Designing a minibinder for a bacterial Fe/B12 periplasmic-binding domain-containing protein

The starting design is a 93-residue minibinder that lays its first strand along a target strand and rests its second helix on a neighboring greasy patch. Its target is a bacterial Fe/B12 periplasmic-binding domain-containing protein. All structures and changes in binding here are computed, not measured.

Target sequence: MRICSFIPSATEIVYLLDQEDNLFGVTHECDFPYDAINKPNVVKSVFDNFENPTSEKINEIISERLKNGLGIYEIDEDVLKAANPDIIFTQQICEV

Starting design: QERERFPEPFEREGDRLLVLEILVMGRGGPRRRIIITASSLEDLLRILRAFFRAIEAAEGRRALAISPADLDELAPDEIEVVERDGVLYLRAA

A model of the two together, with the target as the first chain:
């Protein structure tokens, strides 16, 4: 069985259930337990599409994404495909 | 955007529900959406342990297609399940 977790609390639960050997993807926010840092990262910064971007380019990207209500992270489709998950833990429905 | 409404027994009494979304994947993308609610971490872990056991047993018979009937067979003492609009809602039995 192959698991990807998109939220830090679900990643902690995977370890509490002794399922970390089935964990093939996490996000950059999944830093606990410390071993989670060693798992493949299924998200990437939009800045990863640029090699050594200038300060001007960085500001342009941030401004455009803020104008459109977007964050600076997106799914790394190649990593997610390689993880080939059977199960994805994803965003809790939050009420505030 | 409106909040997704839960069945009445899972509404926020005391404002302390844990909610976890699970996507069960198939060859063409997500096959099933599952919503787990629990009033404590202990209950959430108990549900998830039973859910993983049910998946493991079901894979021996067919692809990852979790149904209310599978859960009733494999985890009747741990999980209550309601299906609505193709979504499974799980809570502690």
């Amino acid at each position: 069985m192959r698991i990807c977790s998109f939220i830090p609390s679900a990643t902690e639960i995977v370890y509490l259930l002794d399922q970390e050997d089935n964990l093939f993807g996490v996000t950059h926010e999944c830093d606990f337990p410390y071993d989670a840092i060693n798992k493949p990262n299924v998200v990437k910064s939009v800045f990863d599409n640029f090699e050594n971007p200038t300060s001007e380019k960085i500001n342009e990207i941030i401004s455009e994404r803020l104008k459109n209500g977007l964050g600076i992270y997106e799914i790394d489709e190649d990593v997610l495909k390689a993880a080939n998950p059977d199960i994805i833990f994803t965003q809790q429905i939050c009420e505030v | 955007q409106e909040r997704e409404r839960f069945p009445e027994p899972f509404e926020r009494e005391g404002d302390r529900l844990l909610v976890l979304e699970i996507l069960v994947m198939g060859r063409g993308g997500p096959r099933r959406r599952i919503i787990i609610t629990a009033s404590s971490l202990e209950d959430l872990l108990r549900i998830l342990r039973a859910f993983f056991r049910a998946i493991e047993a079901a894979e021996g018979r067919r692809a990852l297609a979790i149904s209310p009937a599978d859960l009733d067979e494999l985890a009747p003492d741990e999980i209550e399940v309601v299906e609505r609009d193709g979504v499974l809602y799980l809570r502690a039995a």

Binder Glu21, Leu23 and Met25 form backbone hydrogen bonds with target Thr90, Ile88 and Asp86, respectively, while binder Leu20 and Ile22 lie against target Phe89. From the helix, binder Leu45, Leu48, Arg49 and Phe52 gather around target Leu17. Near the N-terminus, binder Arg3 forms a salt bridge with target Glu95. Substitutions always refer to the binder.

What does L18V + I22R + L48V + F52M do to the starting design? Predicted affinity falls. Binder Arg22 leaves target Phe89, and binder Met52 lacks the phenylalanine's contacts with target Ile3 and Leu17. The binder shifts and loses two backbone hydrogen bonds, suggesting that a charge is a poor replacement for nonpolar packing here.

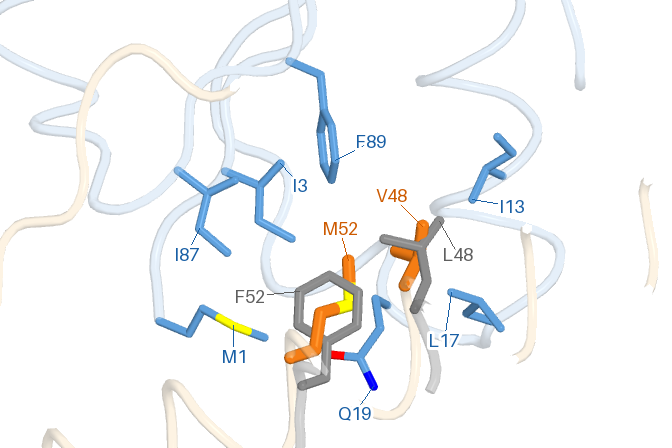
F52M and L48V near target Ile3, Leu17 and Phe89, with old side chains gray, new ones orange and target residues blue. Each close-up shows one of several predicted models, with close polar atoms joined by dashes; a bond that most other predictions lack is treated as absent in the text.

How does E21P + V24H + M25L + I55V compare with the start? It ranks better and becomes the best design so far. As the binder shifts, its Pro21 keeps the backbone bond to target Thr90 and adds packing against target Ile7, Gln91 and Ile93. Binder Leu25 preserves the methionine's contacts, and binder Val55 reaches target Ile87. The compact proline ring plausibly suits this partly nonpolar spot, though no substitution is tested alone.

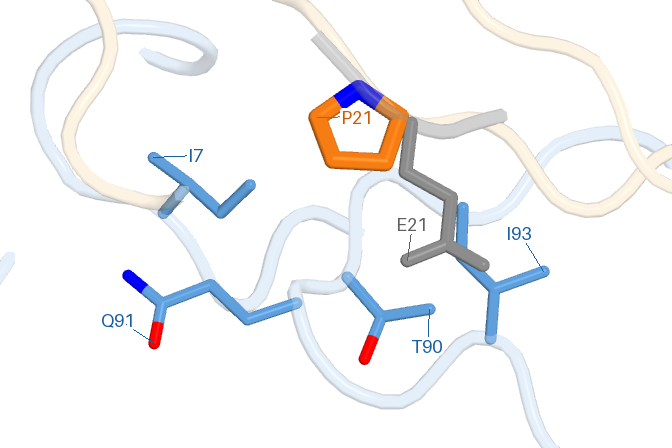
E21P beside target Ile7, Thr90, Gln91 and Ile93.

What happens on adding E4Y + F6H + P7I + F10N? Predicted affinity rises, and these substitutions are carried forward in the new best design so far. The binder's N-terminal loop, previously only loosely engaged, settles onto the target. Binder Tyr4 meets target Leu16, binder Ile7 lies against target Ser9 and Glu12, and binder His6 hydrogen-bonds to target Asp31 and, through its backbone, Glu12. The unchanged binder Arg5 gains a salt bridge to target Asp31, while binder Asn10 makes no lasting contact. Hydrogen-bond donors and a positive charge seem well matched to this acidic patch.

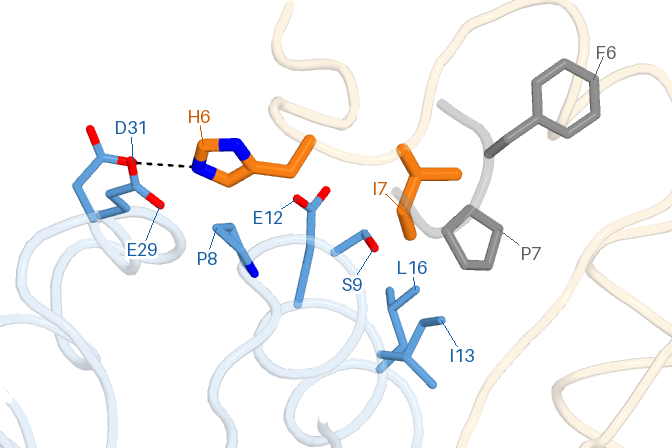
F6H and P7I near target Ser9, Glu12 and Asp31, with the old binder overlaid on the new pose.

Where does I22M + L23P + L48A + E56Q lead? To a large predicted loss, with no reliable placement on the target. Proline lacks an amide hydrogen, so at binder position 23 it probably disrupts the backbone pairing with target Ile88. Alanine at binder position 48 also offers little to cover target Leu17 and Phe89.

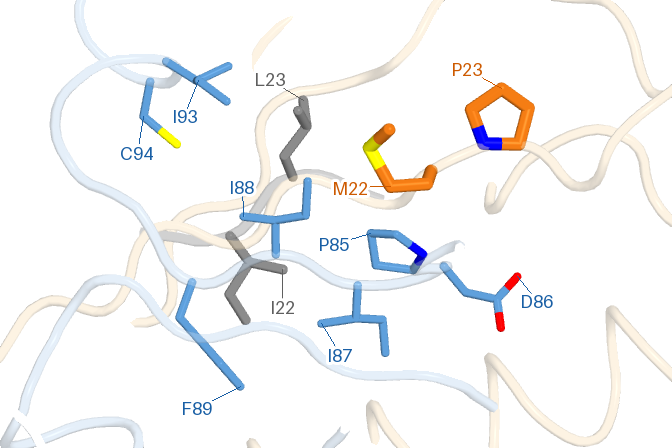
I22M and L23P near target Ile88 and Phe89, overlaid on the earlier pose.

What about E2I + I22W + L25N + R33L? This is expected to be a much weaker binder. Binder Asn25 gives up the leucine's packing on target Pro85, Asp86 and Ile88, along with its backbone bond. Binder Trp22 meets target Ile87 instead of Phe89, and the pose moves. The end of the strand appears to prefer a nonpolar side chain.

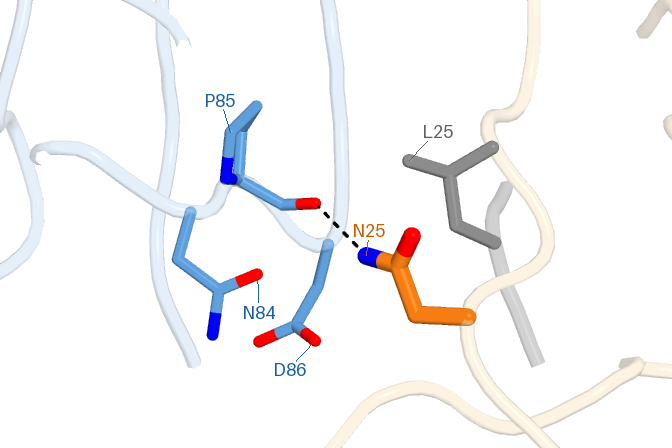
L25N near target Asn84, Pro85 and Asp86, with the old binder overlaid on the new pose.

How does I7V + L23F + L45M + E59V fare? It ranks worse than the best design so far. The shorter binder Val7 loses target Ser9, and binder Phe23 keeps its backbone bond but trades target Ile93 for Thr90 and Glu95. Binder Val59 removes a negative charge near target Asp86, but any relief from repulsion does not carry the combination.

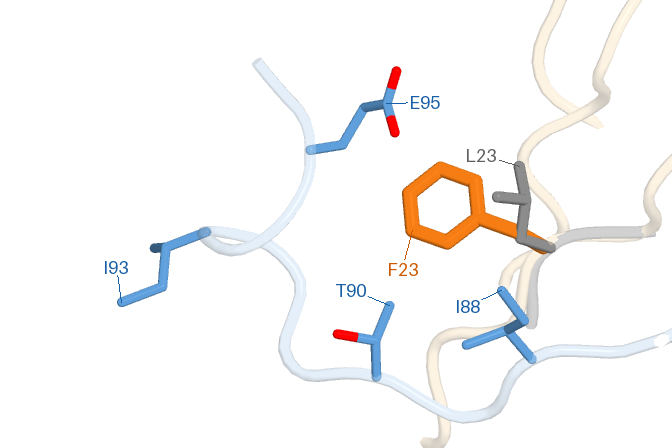
L23F among target Ile88, Thr90, Ile93 and Glu95.

What follows from L20V + L45M + R49Y + F52Y? Predicted affinity drops sharply, and the binding pose becomes uncertain. Binder Phe52 had nestled among target Met1, Ile3, Leu17, Gln19, Ile87 and Phe89, a mostly nonpolar pocket where a tyrosine hydroxyl may be hard to accommodate. Binder Val20 might also fall short of target Ala10 and Phe89.

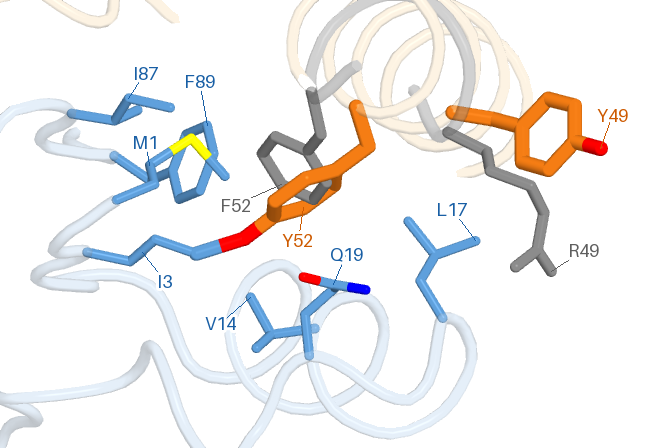
F52Y and R49Y near target Ile3, Leu17, Gln19 and Phe89.

What is the effect of E2Y + P21M + V55F + E56M? The combination is expected to hurt. Binder Tyr2 adds a hydrogen bond to target Glu12, and binder Phe55 spreads onto target Met1 and Asp86. However, binder Met21 loses the proline's packing on target Ile7 and Thr90, and binder Leu20 leaves target Ala10. Added contacts need not make up for those surrendered.

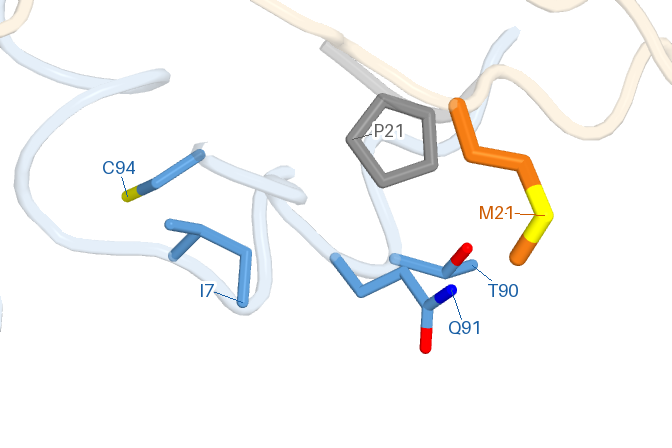
P21M beside target Ile7, Thr90 and Gln91.

How does the binder respond to E2G + H6Y + R49E + F52G? It ranks far worse, and no dependable pose emerges. Glycine at binder position 52 strips away the ring that filled the pocket beside target Phe89 and may also loosen the helix. That is a likely cause, although the loop changes at the same time.

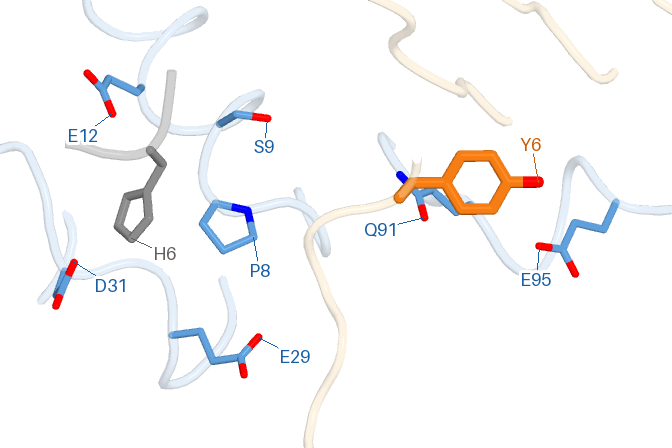
H6Y near target Pro8, Glu12 and Asp31, overlaid on the earlier pose.

What comes of Y4N + H6R + R49F + E56L? A large predicted loss, without a trustworthy model of the complex. Binder Asn4 removes the ring that lay on target Leu16. Binder Arg6 might seem suited to target Glu12 and Asp31, but its long, flexible chain may not fit where the histidine did.

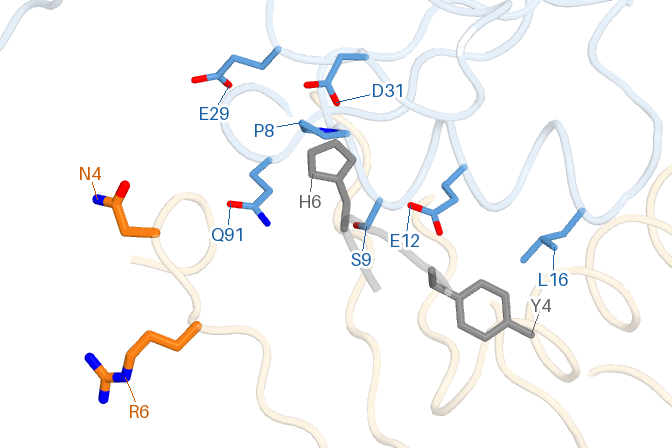
H6R and Y4N near target Glu12, Leu16 and Asp31, overlaid on the earlier pose.

Does H6M + I7Y + L20M + L23W change the ranking? Yes, it ranks worse. Binder Trp23 adds a hydrogen bond to the backbone of target Gln92, and binder Met20 keeps the leucine's partners. But the pose shifts and the loop loosens: binder Met6 has no lasting contact, and binder Tyr7 only grazes the target. Methionine cannot replace the histidine's side-chain hydrogen bonding, which may explain the release.

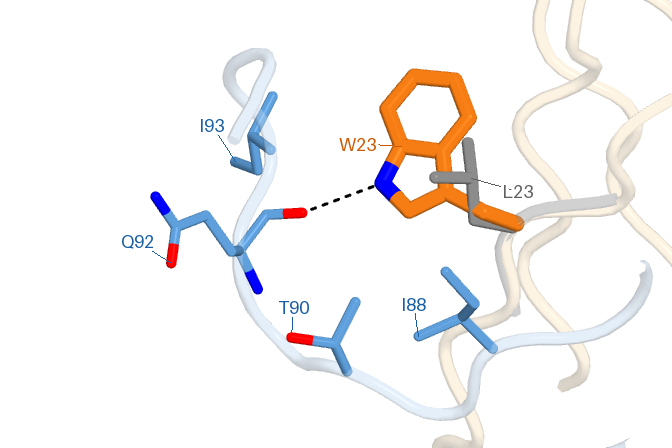
L23W among target Ile88, Thr90, Gln92 and Ile93.

How does H6K + I7L + R33N + E59F perform? It is expected to be a far weaker binder, and its position on the target is unresolved. Binder Lys6, like arginine before it, replaces a ring that sat against target Pro8 and Ser9. Positive charge alone seems insufficient there, though the other substitutions may contribute.

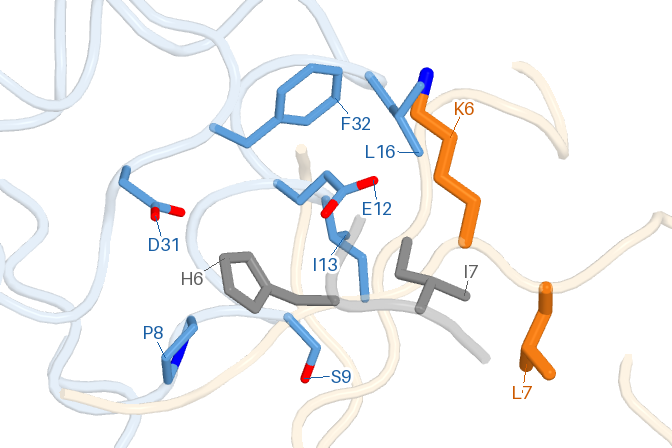
H6K and I7L near target Ser9, Glu12 and Asp31, overlaid on the earlier pose.

What does R3Y + R5Q + P21F + L44I bring? Predicted affinity falls. Binder Gln5 keeps the backbone bond to target Glu12 but, being neutral, loses the salt bridge to target Asp31. In a shifted pose, binder Phe21 touches target Thr90 and Gln92, abandoning target Ile7 and Gln91. Both lost charge pairing and poorer fit could be responsible.

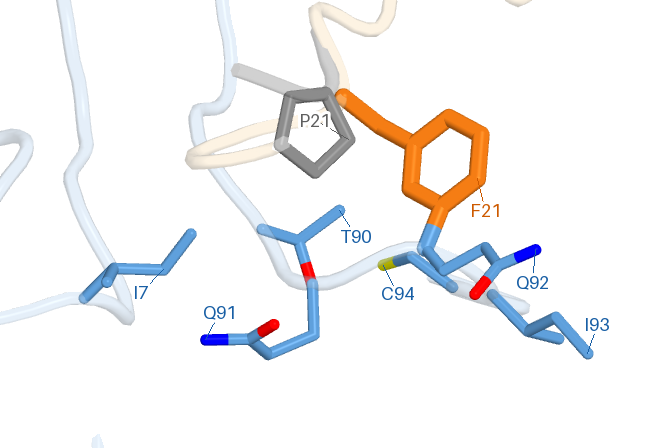
P21F near target Ile7, Thr90, Gln91 and Gln92.

And Y4W + L25Y + L44I + R49Y? This ranks much worse, with no convincing pose to inspect. Larger rings replace binder Tyr4, which touched target Leu16, and binder Leu25, which fitted against target Pro85 and Ile88. Crowding is possible, but the cause remains open.

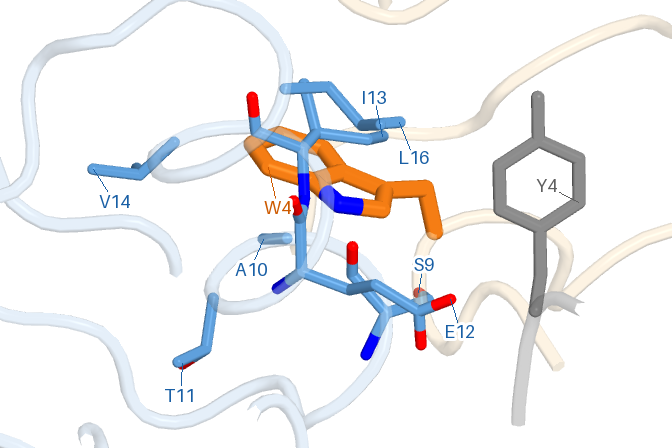
Y4W near target Glu12, Ile13 and Leu16, overlaid on the earlier pose.

What happens with Y4N + I7L + P21L + I34V? Predicted affinity falls steeply. Binder Asn4 loses target Leu16. Binder Leu21 gains a backbone bond to target Gln91 but no longer packs against target Ile7 or Thr90. Binder Leu7 keeps its partners and adds target Ile13, so the contacts point more toward binder positions 4 and 21.

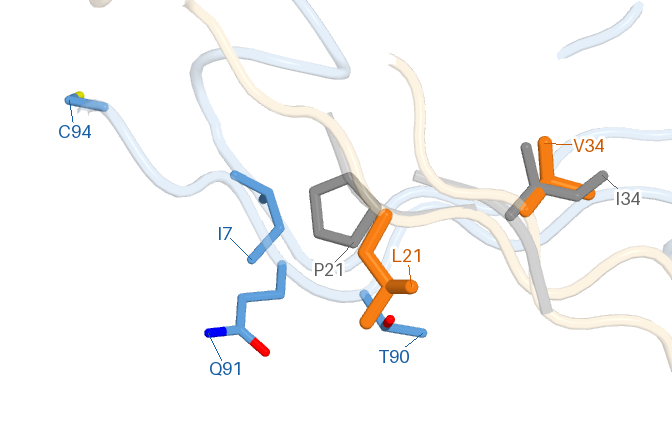
P21L and I34V, shown with target Ile7, Thr90 and Gln91.

Where does H6Y + P21N + H24V + E59R stand? It is a predicted loss. Binder Tyr6 retains the histidine's contacts, and binder Arg59 turns a repulsion into a salt bridge with target Asp86. Yet binder Asn21 misses target Ile7, binder Val24 only brushes target Asp86, and binder Leu20 and Leu23 shed contacts. Looser packing along the strand may outweigh the new charge pair.

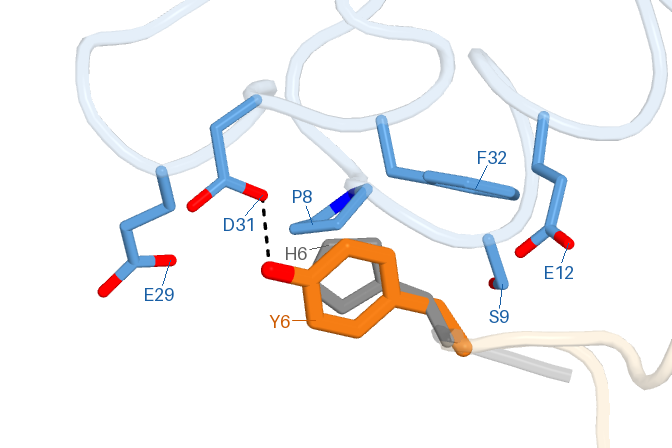
H6Y among target Pro8, Ser9, Glu12, Asp31 and Phe32.

What does R5W + I7M + L45V + F51L do? It is expected to hurt badly. Binder Trp5 moves to target Ser9, Ala10 and Ile13, giving up the arginine's bonds to target Glu12 and Asp31. Binder Met7 loses steady contact as the pose shifts, and binder Val45 no longer reaches target Leu16. A large nonpolar ring appears a poor partner for the acidic patch.

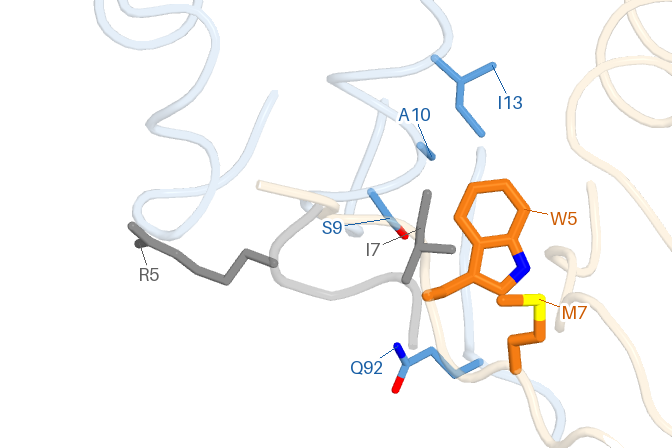
R5W and I7M near target Ser9, Ala10 and Ile13, with the old binder overlaid on the new pose.

How does Y4V + R5T + R31Q + L48F compare? It ranks far worse. Binder Phe48 keeps target Leu17 and Phe89 and adds Ile13. In the loop, though, binder Val4 loses target Leu16, and binder Thr5 hydrogen-bonds to target Glu12 but cannot supply the salt bridge to Asp31. The weakened loop is the more evident suspect.

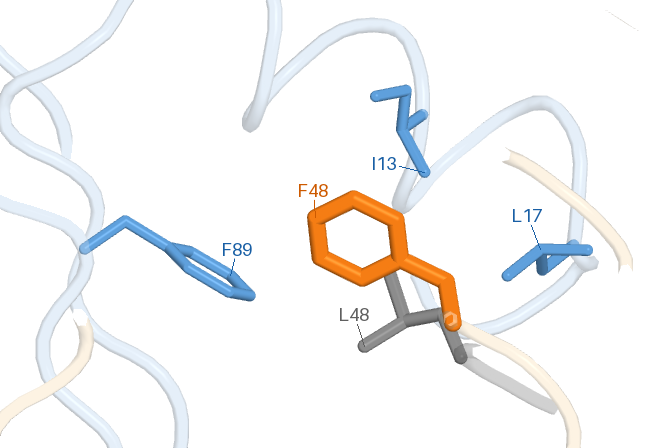
L48F against target Ile13, Leu17 and Phe89.

What is the result of R31F + R33N + L48Y + E56D? Predicted affinity is much lower. Binder Tyr48 adds target Ile13, and binder Asn33 bonds to the backbone of target Cys94. Meanwhile, binder Asp56 scarcely reaches target Met1, and binder Pro21 and Leu23 lose target Ile7 and Ile93, respectively. These modest changes do not explain so large a drop.

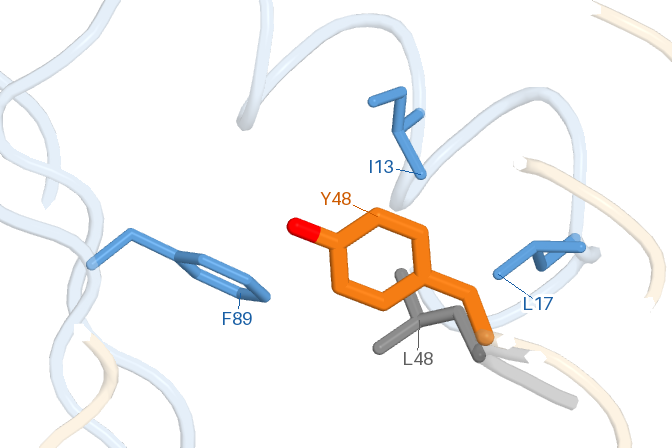
L48Y against target Ile13, Leu17 and Phe89.

The best design overall combines E21P + V24H + M25L + I55V with E4Y + F6H + P7I + F10N. It ranks better than the start, and its interface is predicted with confidence.

Final design: QERYRHIEPNEREGDRLLVLPILHLGRGGPRRRIIITASSLEDLLRILRAFFRAVEAAEGRRALAISPADLDELAPDEIEVVERDGVLYLRAA

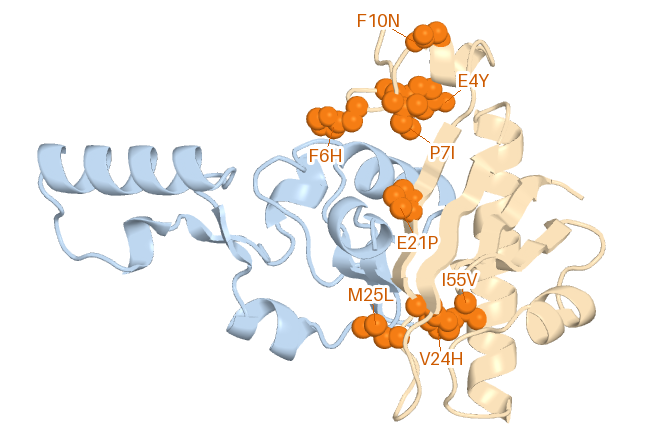
The final complex, with the target pale blue, the binder pale orange and side chains that differ from the start as orange spheres.

What does this target want from a binder? The predictions favor three features, although grouped substitutions make each single-position preference an inference. The first is a strand paired with the target around Asp86 and Ile88. It carries nonpolar binder Leu20 and Ile22 against target Phe89, compact binder Pro21 against target Ile7, and leucines at binder positions 23 and 25. Every replacement for Pro21 loses that Ile7 contact.

The second is a nonpolar helix face, with binder Leu45 and Leu48 over target Leu17, binder Phe52 in the pocket beside target Phe89, and binder Val55 on target Ile87. The third is a loop matched to target Glu12 and Asp31, with a positive arginine at binder position 5 and a hydrogen-bonding ring, preferably histidine, at 6. Flanking these, binder Tyr4 covers target Leu16 and binder Ile7 rests on target Ser9.

The predictions argue against proline at binder position 23, charge at 22, a small polar residue at 25, and removing the ring at 52 or the charge at 5. Extra bulk or an added hydrogen bond is not expected to help when it comes at the cost of these contacts.